# Designing a minibinder against a thioesterase domain-containing protein

This site asks a binder to satisfy the backbone hydrogen bonds of an exposed strand while covering a largely nonpolar surface built from strand, loop and helix, with charged residues nearby. The target is a thioesterase domain-containing protein from the Bacteroidota/Chlorobiota group. Every structure and outcome here reflects a computational view of the interface, and none is a laboratory measurement.

Target sequence: MEKKRLQLLQSFIGKPFSGSPSPFAKWLNGTVISIDENSVEFQFEVRKEMTNPAGTLHGGVICGMFDDCIGVNFMILGTENFFPTINLNVEFFSSVKEGDTVIVKTNVVKRGKSVINVKADMFSSKRIIASATSNLVISEMKIIM

Starting binder, 75 residues: SKKEYLLIWVHAEVIDQEGKKHQYLVFVGPYDAATATDQTFKDAIEEAKRMIREYRGDEPKRIKILGIGYFRYEN

Predicted structure:
């Protein structure tokens, strides 16, 4: 089951994919760069509508990109239950502007029975832009694939 | 040319024979996007119900569909 889920998700490499089918996730328009057992990489293009008045990528959009990428990790691990996000802690280090490309890489820090802890970093041209940590908590909703 | 596919998700609530509620998120597919119709989504709902019954090993008292959607992608 876990290997079949991983293989299905890996079929999206190089293609648009998101942690949810919501209009917001589609609006982010991330592309999967890599997926393995404990990590995902997504690429996003910074568009004009994603910028604040100063012309840099809006902090709220950065948070949304993190949340979207982090939300995929319970699927990769092949968990039987849905794990909704219960927090997201973000640190902003540097700016990016319209036309830049950002990469978000997530890594599972701990896979517990009830809690999955995930760390993520955002880069542009190898320069760290922001970092995040998040906990995903088990819910009663079962996933069938 | 590139072909497009759908991965359909179905959010369902099951009421078991004891009256207890359970929720499921079922992924069904892939389906060829070029030939997909309303019937494709109806078929996906029925397949999701079959998958739920197989997973549970029983016949629930009721299966209620709470939501349906899809991911569209190229291959």
């Amino acid at each position: 089951m876990e290997k079949k889920r991983l293989q299905l998700l890996q079929s999206f490499i190089g293609k648009p994919f998101s942690g949810s089918p919501s209009p917001f996730a589609k609006w982010l328009n991330g592309t999967v760069i890599s997926i393995d057992e404990n990590s995902v990489e997504f690429q996003f293009e910074v568009r004009k509508e994603m910028t604040n008045p100063a012309g840099t990528l809006h902090g709220g959009v950065i948070c949304g990109m993190f949340d979207d990428c982090i939300g995929v990790n319970f699927m990769i691990l092949g968990t039987e239950n849905f794990f909704p996000t219960i927090n997201l802690n973000v640190e902003f280090f540097s700016s990016v502007k319209e036309g830049d490309t950002v990469i978000v890489k997530t890594n599972v820090v701990k896979r517990g029975k009830s809690v999955i802890n995930v760390k993520a970093d955002m880069f542009s041209s190898k320069r760290i832009i922001a970092s995040a940590t998040s906990n995903l908590v088990i819910s009663e909703m079962k996933i069938i694939m | 040319s590139k072909k497009e596919y759908l991965l359909i998700w179905v959010h369902a609530e099951v009421i078991d024979q004891e009256g207890k509620k359970h929720q499921y998120l079922v992924f069904v597919g892939p389906y060829d996007a070029a030939t997909a119709t309303d019937q494709t989504f109806k078929d996906a709902i029925e397949e999701a119900k079959r998958m739920i019954r197989e997973y549970r090993g029983d016949e629930p008292k009721r299966i209620k569909i709470l939501g349906i959607g899809y991911f569209r992608y190229e291959n």

In the starting model, binder Gln23, Leu25 and Phe27, on the second strand, pair with the backbone of target Lys142 and Ile144. The binder's helix also covers target Ile144, while its first and third strands meet the target between Phe12 and Pro21. Each trial mutates the current lead, the best design so far, and is compared with it.

## 1. p.His11Ile and p.Lys42Arg

Binder His11, on the first strand, rests against target Met141, while Lys42, in the binder's helix, has no stable target contact. The pair is predicted to be tolerated, with no clear gain, and is not kept. Ile11 only grazes target Met141, which suggests that close packing from this position is dispensable.

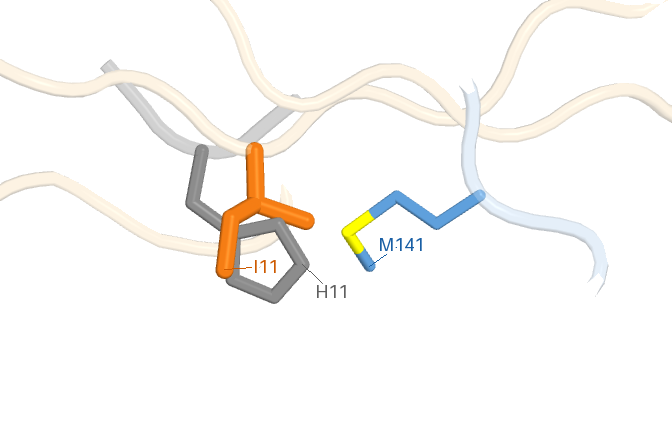
The p.His11Ile mutation beside target Met141, with the old side chain in gray, the new one in orange and the target in blue. Throughout, dashed lines are the polar contacts of just the one model drawn; the discussion ignores those that don't recur across predictions.

## 2. p.Tyr55His

Tyr55, in the binder's helix, hydrogen-bonds to target Glu80 and lies against target Ile144. Predicted affinity increases with histidine, and this variant becomes the current lead.

His55 gives up the hydrogen bond but touches both target Lys142 and Ile144. Elsewhere, binder Trp9 gains a hydrogen bond to the backbone of target Gly19, binder Leu25 reaches target Pro21, and binder Phe71 meets target Phe12. The smaller ring may let the whole sheet settle more closely.

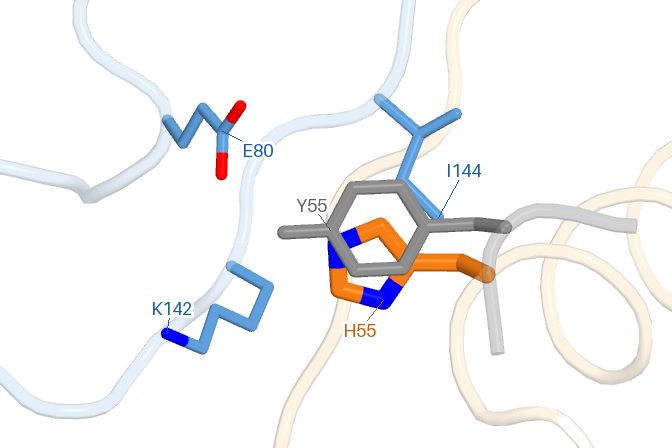
The p.Tyr55His mutation with target Glu80, Lys142 and Ile144.

## 3. p.Phe27Leu and p.Tyr70Asn

Binder Phe27 sits among target Met75, Ile143 and Met145, whereas binder Tyr70, on the third strand, only brushes target Gly19. The variant comes out behind in the prediction and is set aside.

Leu27 keeps its backbone pairing and target Met145 but loses target Met75 and Ile143. The newly gained contacts with target Gly19 and Pro21 also disappear. Hydrogen bonds from the binder's Asn70 backbone to target Lys26, and from binder Asn75 to target Lys15, do not compensate. Lost nonpolar packing is a plausible cause, though this trial cannot separate the mutations.

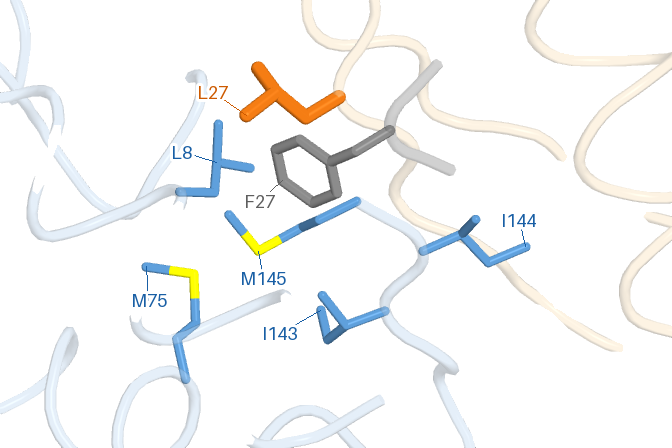
The p.Phe27Leu mutation with target Leu8, Met75, Ile143, Ile144 and Met145.

## 4. p.Leu25His and p.Phe27Lys

Both positions lie on the binder's pairing strand, where Leu25 covers target Pro21 and Met141, and Phe27 covers target Met75, Ile143 and Met145. The combination is predicted to be severely damaging, so the current lead stands. The variant cannot be placed reliably on the target, leaving no new contacts to interpret. Burying a polar ring and a charged amine against nonpolar groups probably costs too much lost hydration.

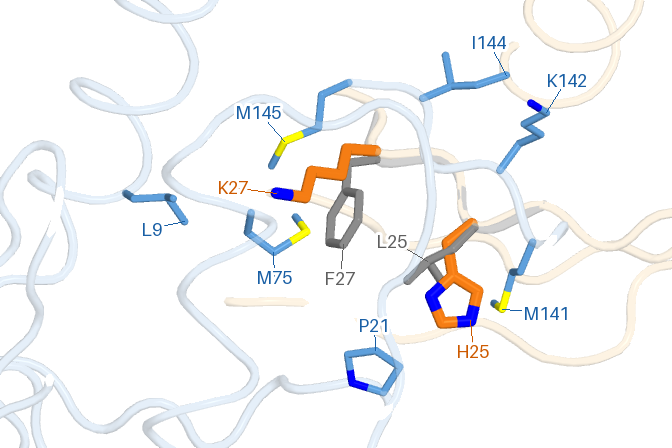
The p.Leu25His and p.Phe27Lys variant laid onto the earlier design's pose, near target Pro21, Met75, Met141 and Met145.

## 5. p.Lys20Arg

Binder Lys20, early in the second strand, makes no lasting contact with the target. Predicted affinity is essentially unchanged, and lysine stays. Arginine preserves the charge and likewise finds no partner.

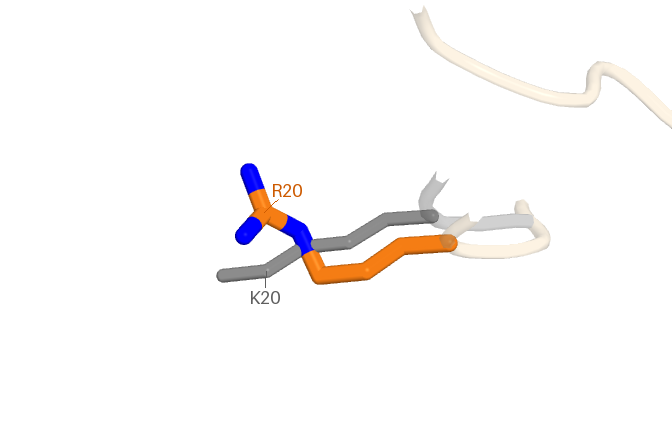
The p.Lys20Arg mutation, with no target residue close enough to draw.

## 6. p.Gln17Glu and p.Gly67Arg

Neither binder Gln17, in a loop, nor binder Gly67, on the third strand, engages the target. Together the mutations are predicted to be advantageous, and both enter the current lead.

Arg67 hydrogen-bonds to the backbone of target Pro21, although binder Yr73's neighbour on the target, Leu8, drops out of contact with it. Glu17 finds no partner. Arginine is therefore the likelier contributor, since its long side chain can reach a backbone carbonyl, but it is not tested alone.

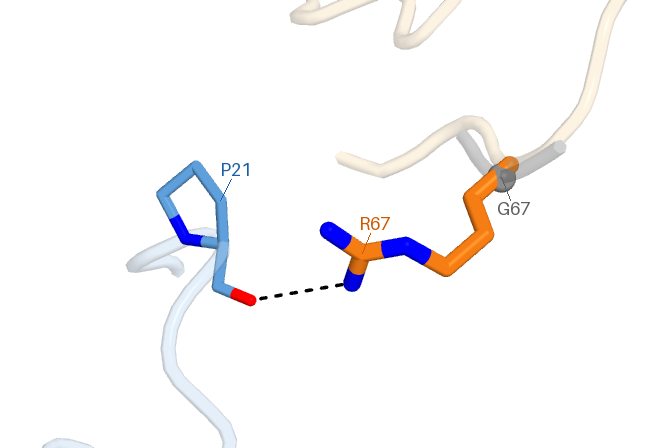
The p.Gly67Arg mutation beside target Pro21.

## 7. p.His55Glu

Binder His55 lies against target Lys142 and Ile144. With glutamate, predicted affinity decreases, and histidine is retained. Glu55 still touches target Ile144, but it leaves target Lys142 and sits close to the negative charge of target Glu80. Binder Trp9 also loses target Ser20. Repulsion and reduced packing may both contribute.

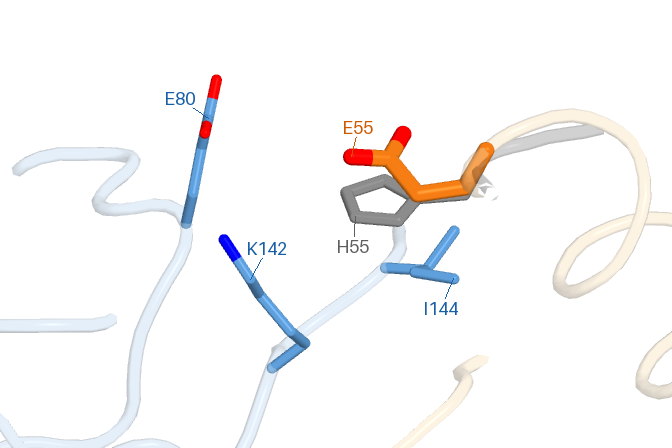
The p.His55Glu mutation with target Glu80, Lys142 and Ile144.

## 8. p.Phe27Leu

Binder Phe27, whose ring contacts target Met75, Ile143 and Met145, is now mutated alone. The variant comes out far behind in the prediction and is dropped.

Leu27 keeps the backbone bond to target Ile144, but of the ring's partners only Met145 remains. Binder Trp9 loses target Gly19 and Ser20, and binder Leu25 loses target Pro21, while binder Met51 picks up target Met145. Hydrophobicity alone seems insufficient: leucine probably fills this space too poorly to hold the neighbouring contacts in place.

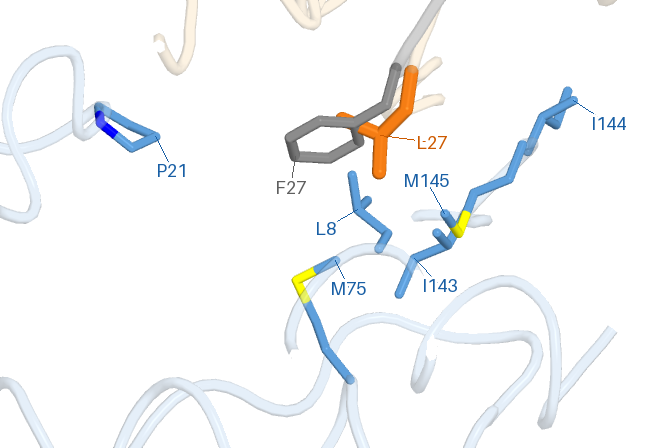
The p.Phe27Leu mutation amid target Leu8, Pro21, Met75 and Ile143 to Met145.

## 9. p.Leu25Ile and p.Ile52Val

Binder Leu25 spans target Pro21 and Met141, and Ile52, in the binder's helix, just reaches target Ile144. Predicted affinity decreases sharply, and neither mutation is kept.

Ile25 retains the strand pairing and target Met141 but loses target Pro21. The hydrogen bonds from binder Trp9 and Arg67 to that target loop vanish too. Branching closer to the backbone may leave the side chain unable to reach the proline, although Val52 could also disturb the binder's own packing.

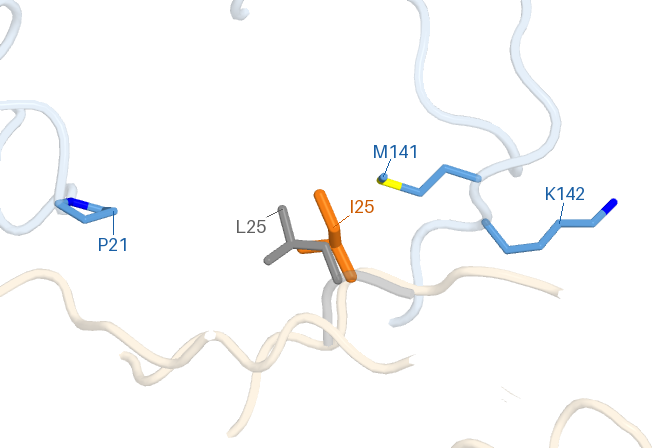
The p.Leu25Ile mutation with target Pro21, Met141 and Lys142.

## 10. p.Leu7Ile and p.Glu74Asp

On the binder's first strand, Leu7 touches target Leu8 and Phe12; on its third, Glu74 lies along target Lys15. This pair is predicted to be strongly damaging and is discarded.

Ile7 keeps only target Leu8, while Asp74 forms a salt bridge with target Lys15. An ion pair that competes with water may not repay the lost packing on target Phe12, but either mutation could be responsible.

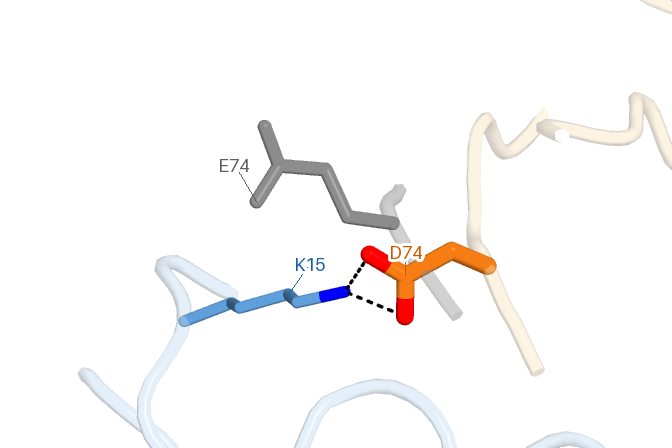
The p.Glu74Asp mutation beside target Lys15.

## 11. p.Tyr24Ala and p.Phe27Val

Binder Tyr24 covers target Lys142 and Ile144 on one face of the paired strands, and binder Phe27 meets target Met75, Ile143 and Met145 on the other. The prediction puts the variant far behind the current lead, which stays. No dependable bound arrangement emerges. Shrinking both rings presumably removes the packing that supports the backbone pairing.

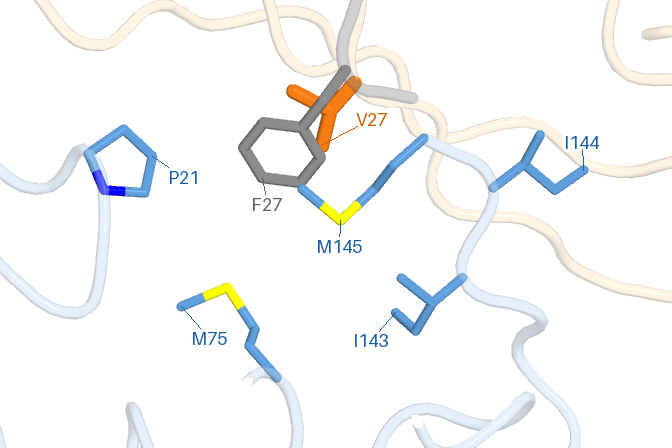
The p.Phe27Val mutation with target Pro21, Met75 and Ile143 to Met145.

## 12. p.Tyr24Trp and p.Phe27Tyr

The same binder residues, Tyr24 against target Lys142 and Ile144 and Phe27 against target Met75, Ile143 and Met145, now become larger aromatics. Predicted affinity decreases, and the pair is not adopted.

Both new rings keep those partners, and the backbone of binder Glu74 gains a hydrogen bond to target Lys15. However, binder Trp9 loses target Gly19 and Ser20, and binder Met51 loses target Ile144. Extra bulk at either position may shift the binder slightly out of place.

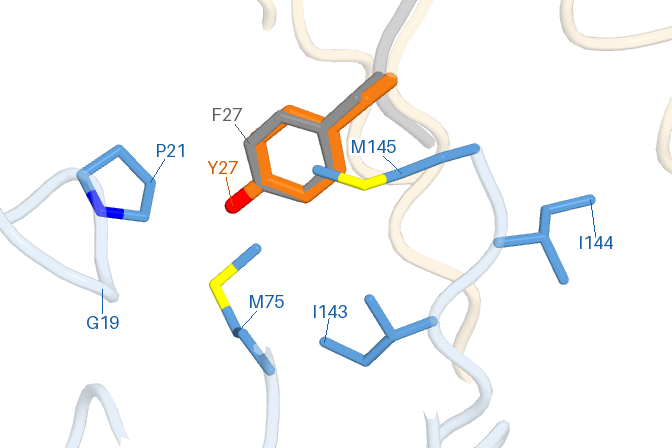
The p.Phe27Tyr mutation with target Gly19, Pro21, Met75 and Ile143 to Met145.

## 13. p.Met51Arg and p.His55Glu

From the binder's helix, Met51 and His55 both contact target Ile144, and His55 also meets target Lys142. The mutations are predicted to be damaging, leaving the current lead in place.

Both new side chains still touch target Ile144, Glu55 forms a salt bridge with target Lys142, and binder Tyr73 regains target Leu8. These contacts do not explain the decline. One possibility is the cost of partly burying charges around an isoleucine.

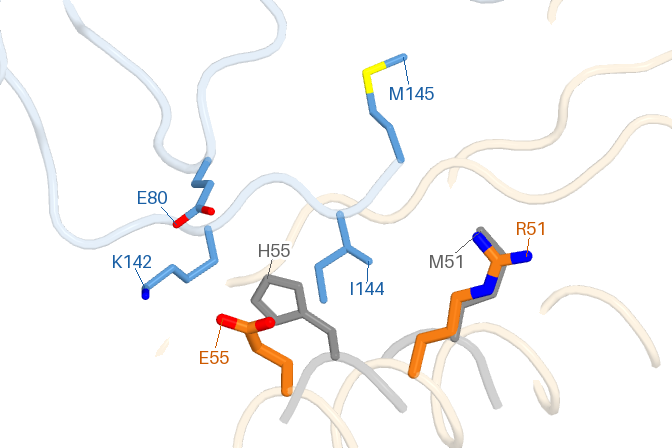
The p.Met51Arg and p.His55Glu mutations with target Glu80, Lys142, Ile144 and Met145.

## 14. p.Tyr5Lys and p.Tyr73Ile

Binder Tyr5, on the first strand, has no persistent target contact, while binder Tyr73, on the third, rests on target Ser11 and Phe12. The variant comes out ahead in the prediction, and both mutations are carried forward.

Ile73 keeps the same partners, and Lys5 gains none. Nearby, binder Glu4 forms a salt bridge with target Lys15, and the backbones of binder Glu74 and target Ser11 hydrogen-bond. Replacing the tyrosines may let this end of the sheet approach the target helix, though neither mutation can be credited alone.

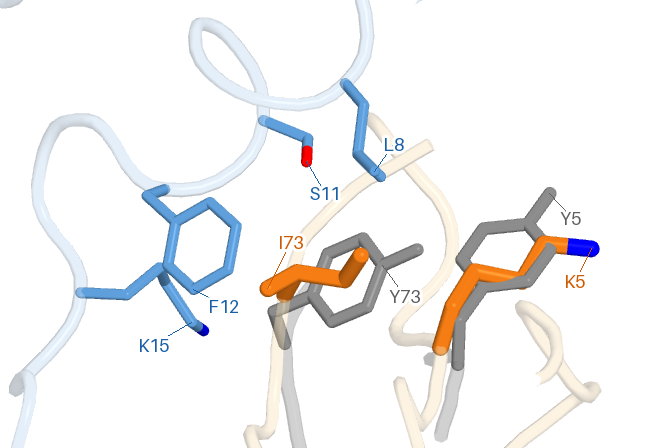
The p.Tyr73Ile and p.Tyr5Lys mutations with target Leu8, Ser11, Phe12 and Lys15.

## 15. p.Val10Ile and p.Ile68Met

Binder Val10 and Ile68, on the first and third strands, have no regular partners on the target. The prediction is about level with the current lead, which is retained. Both replacements remain nonpolar and outside the interface, probably explaining the small effect.

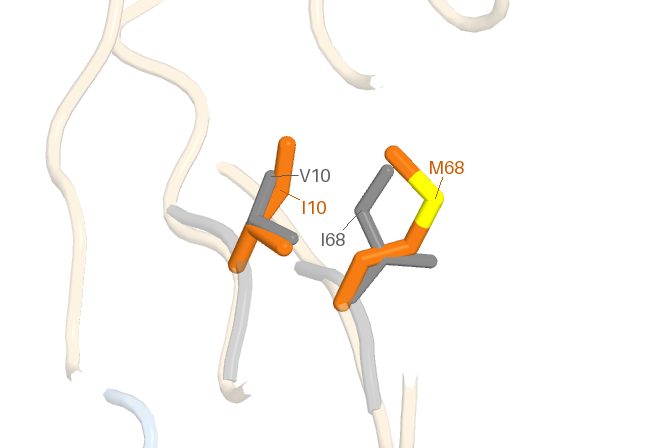
The p.Val10Ile and p.Ile68Met mutations, with no target residue near enough to show.

## 16. p.Ile15Glu and p.Ile45Lys

Ile15, on the binder's first strand, and Ile45, in its helix, lie outside the contact surface. Charges here are predicted to be tolerated but bring no advantage, and they are not kept. Neither engages the target, so the interface appears indifferent to them.

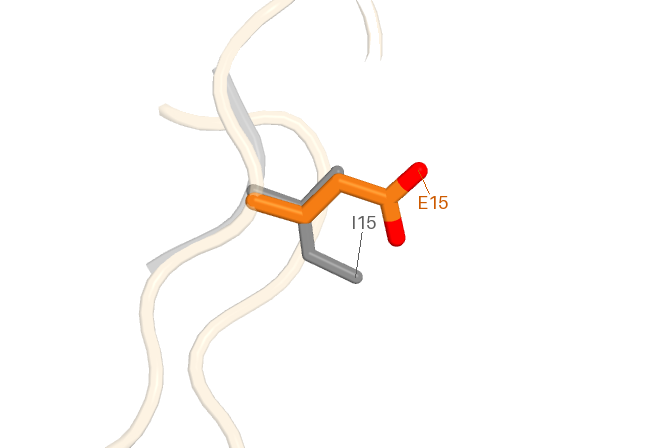
The p.Ile15Glu mutation, with no target residue within drawing range.

## 17. p.Glu18Arg

Binder Glu18 occupies a loop with no sustained target contact. Reversing its charge leaves predicted affinity about the same, and glutamate remains. Arg18 is apparently also too remote to matter.

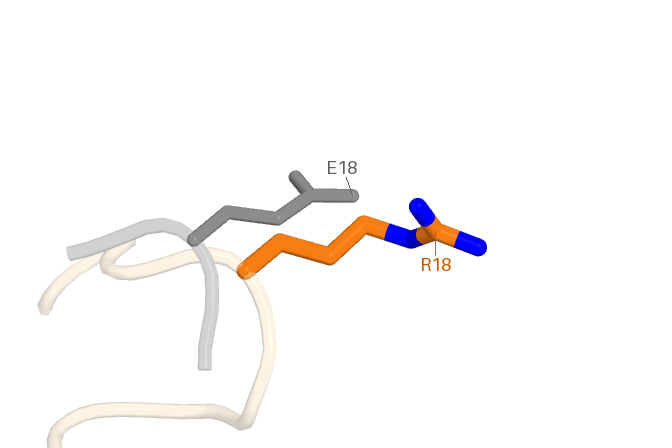
The p.Glu18Arg mutation, with no target residue nearby to draw.

## 18. p.Phe71Tyr

Binder Phe71, on the third strand, nestles among target Phe12, Phe17, Gly19, Ser20 and Pro21. Adding a hydroxyl is predicted to be highly damaging, so phenylalanine stays. Tyr71 loses target Pro21 and keeps the rest. The hydroxyl gains no hydrogen bond to the target and may be both crowded and poorly hydrated.

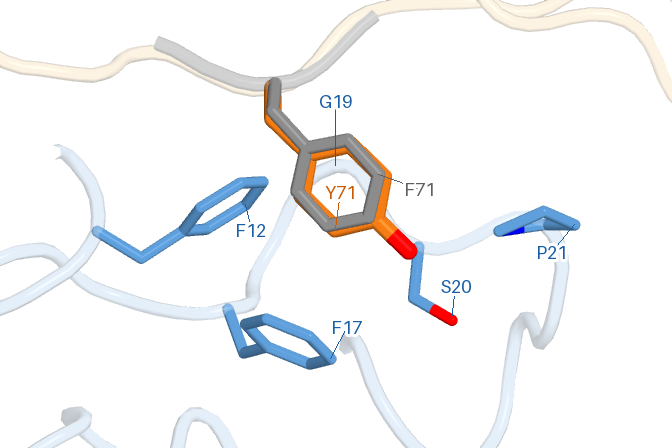
The p.Phe71Tyr mutation with target Phe12, Phe17, Gly19, Ser20 and Pro21.

## The final design and what this target wants

The best design comes from trial 14 and carries p.Tyr5Lys, p.Gln17Glu, p.Tyr55His, p.Gly67Arg and p.Tyr73Ile. It comes out far ahead of the start in the prediction, with a confidently modelled interface.

Final sequence: SKKEKLLIWVHAEVIDEEGKKHQYLVFVGPYDAATATDQTFKDAIEEAKRMIREHRGDEPKRIKILRIGYFRIEN

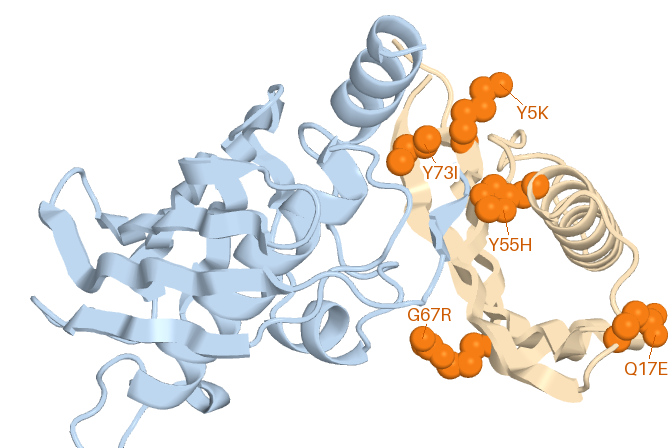
The final complex, with the target in pale blue, the binder in pale orange and side chains that differ from the start as orange spheres.

The predictions favor a binder strand, residues 23 to 27, paired with target Lys142 to Ile144 and supported by closely fitting nonpolar side chains. Single mutations make the clearest case for phenylalanine at binder positions 27 and 71. Paired mutations suggest, less directly, keeping binder Leu7, Tyr24, Leu25 and Met51. Over target Ile144, histidine is preferred to tyrosine or glutamate at binder position 55.

The favored designs also hold the target's Gly19 to Pro21 loop, through binder Leu25 and Phe71 and the hydrogen-bond donors Trp9 and Arg67. At the rim, binder Ile73 covers target Ser11 and Phe12, while the acidic binder Glu4 and Glu74 meet target Lys15.

The predictions argue against placing charges on the nonpolar patches, shrinking or hydroxylating the central phenylalanines, and assuming that isoleucine can replace an interface leucine. A new salt bridge does not guarantee a gain, and mutations confined to positions outside the interface leave predicted affinity much as it was.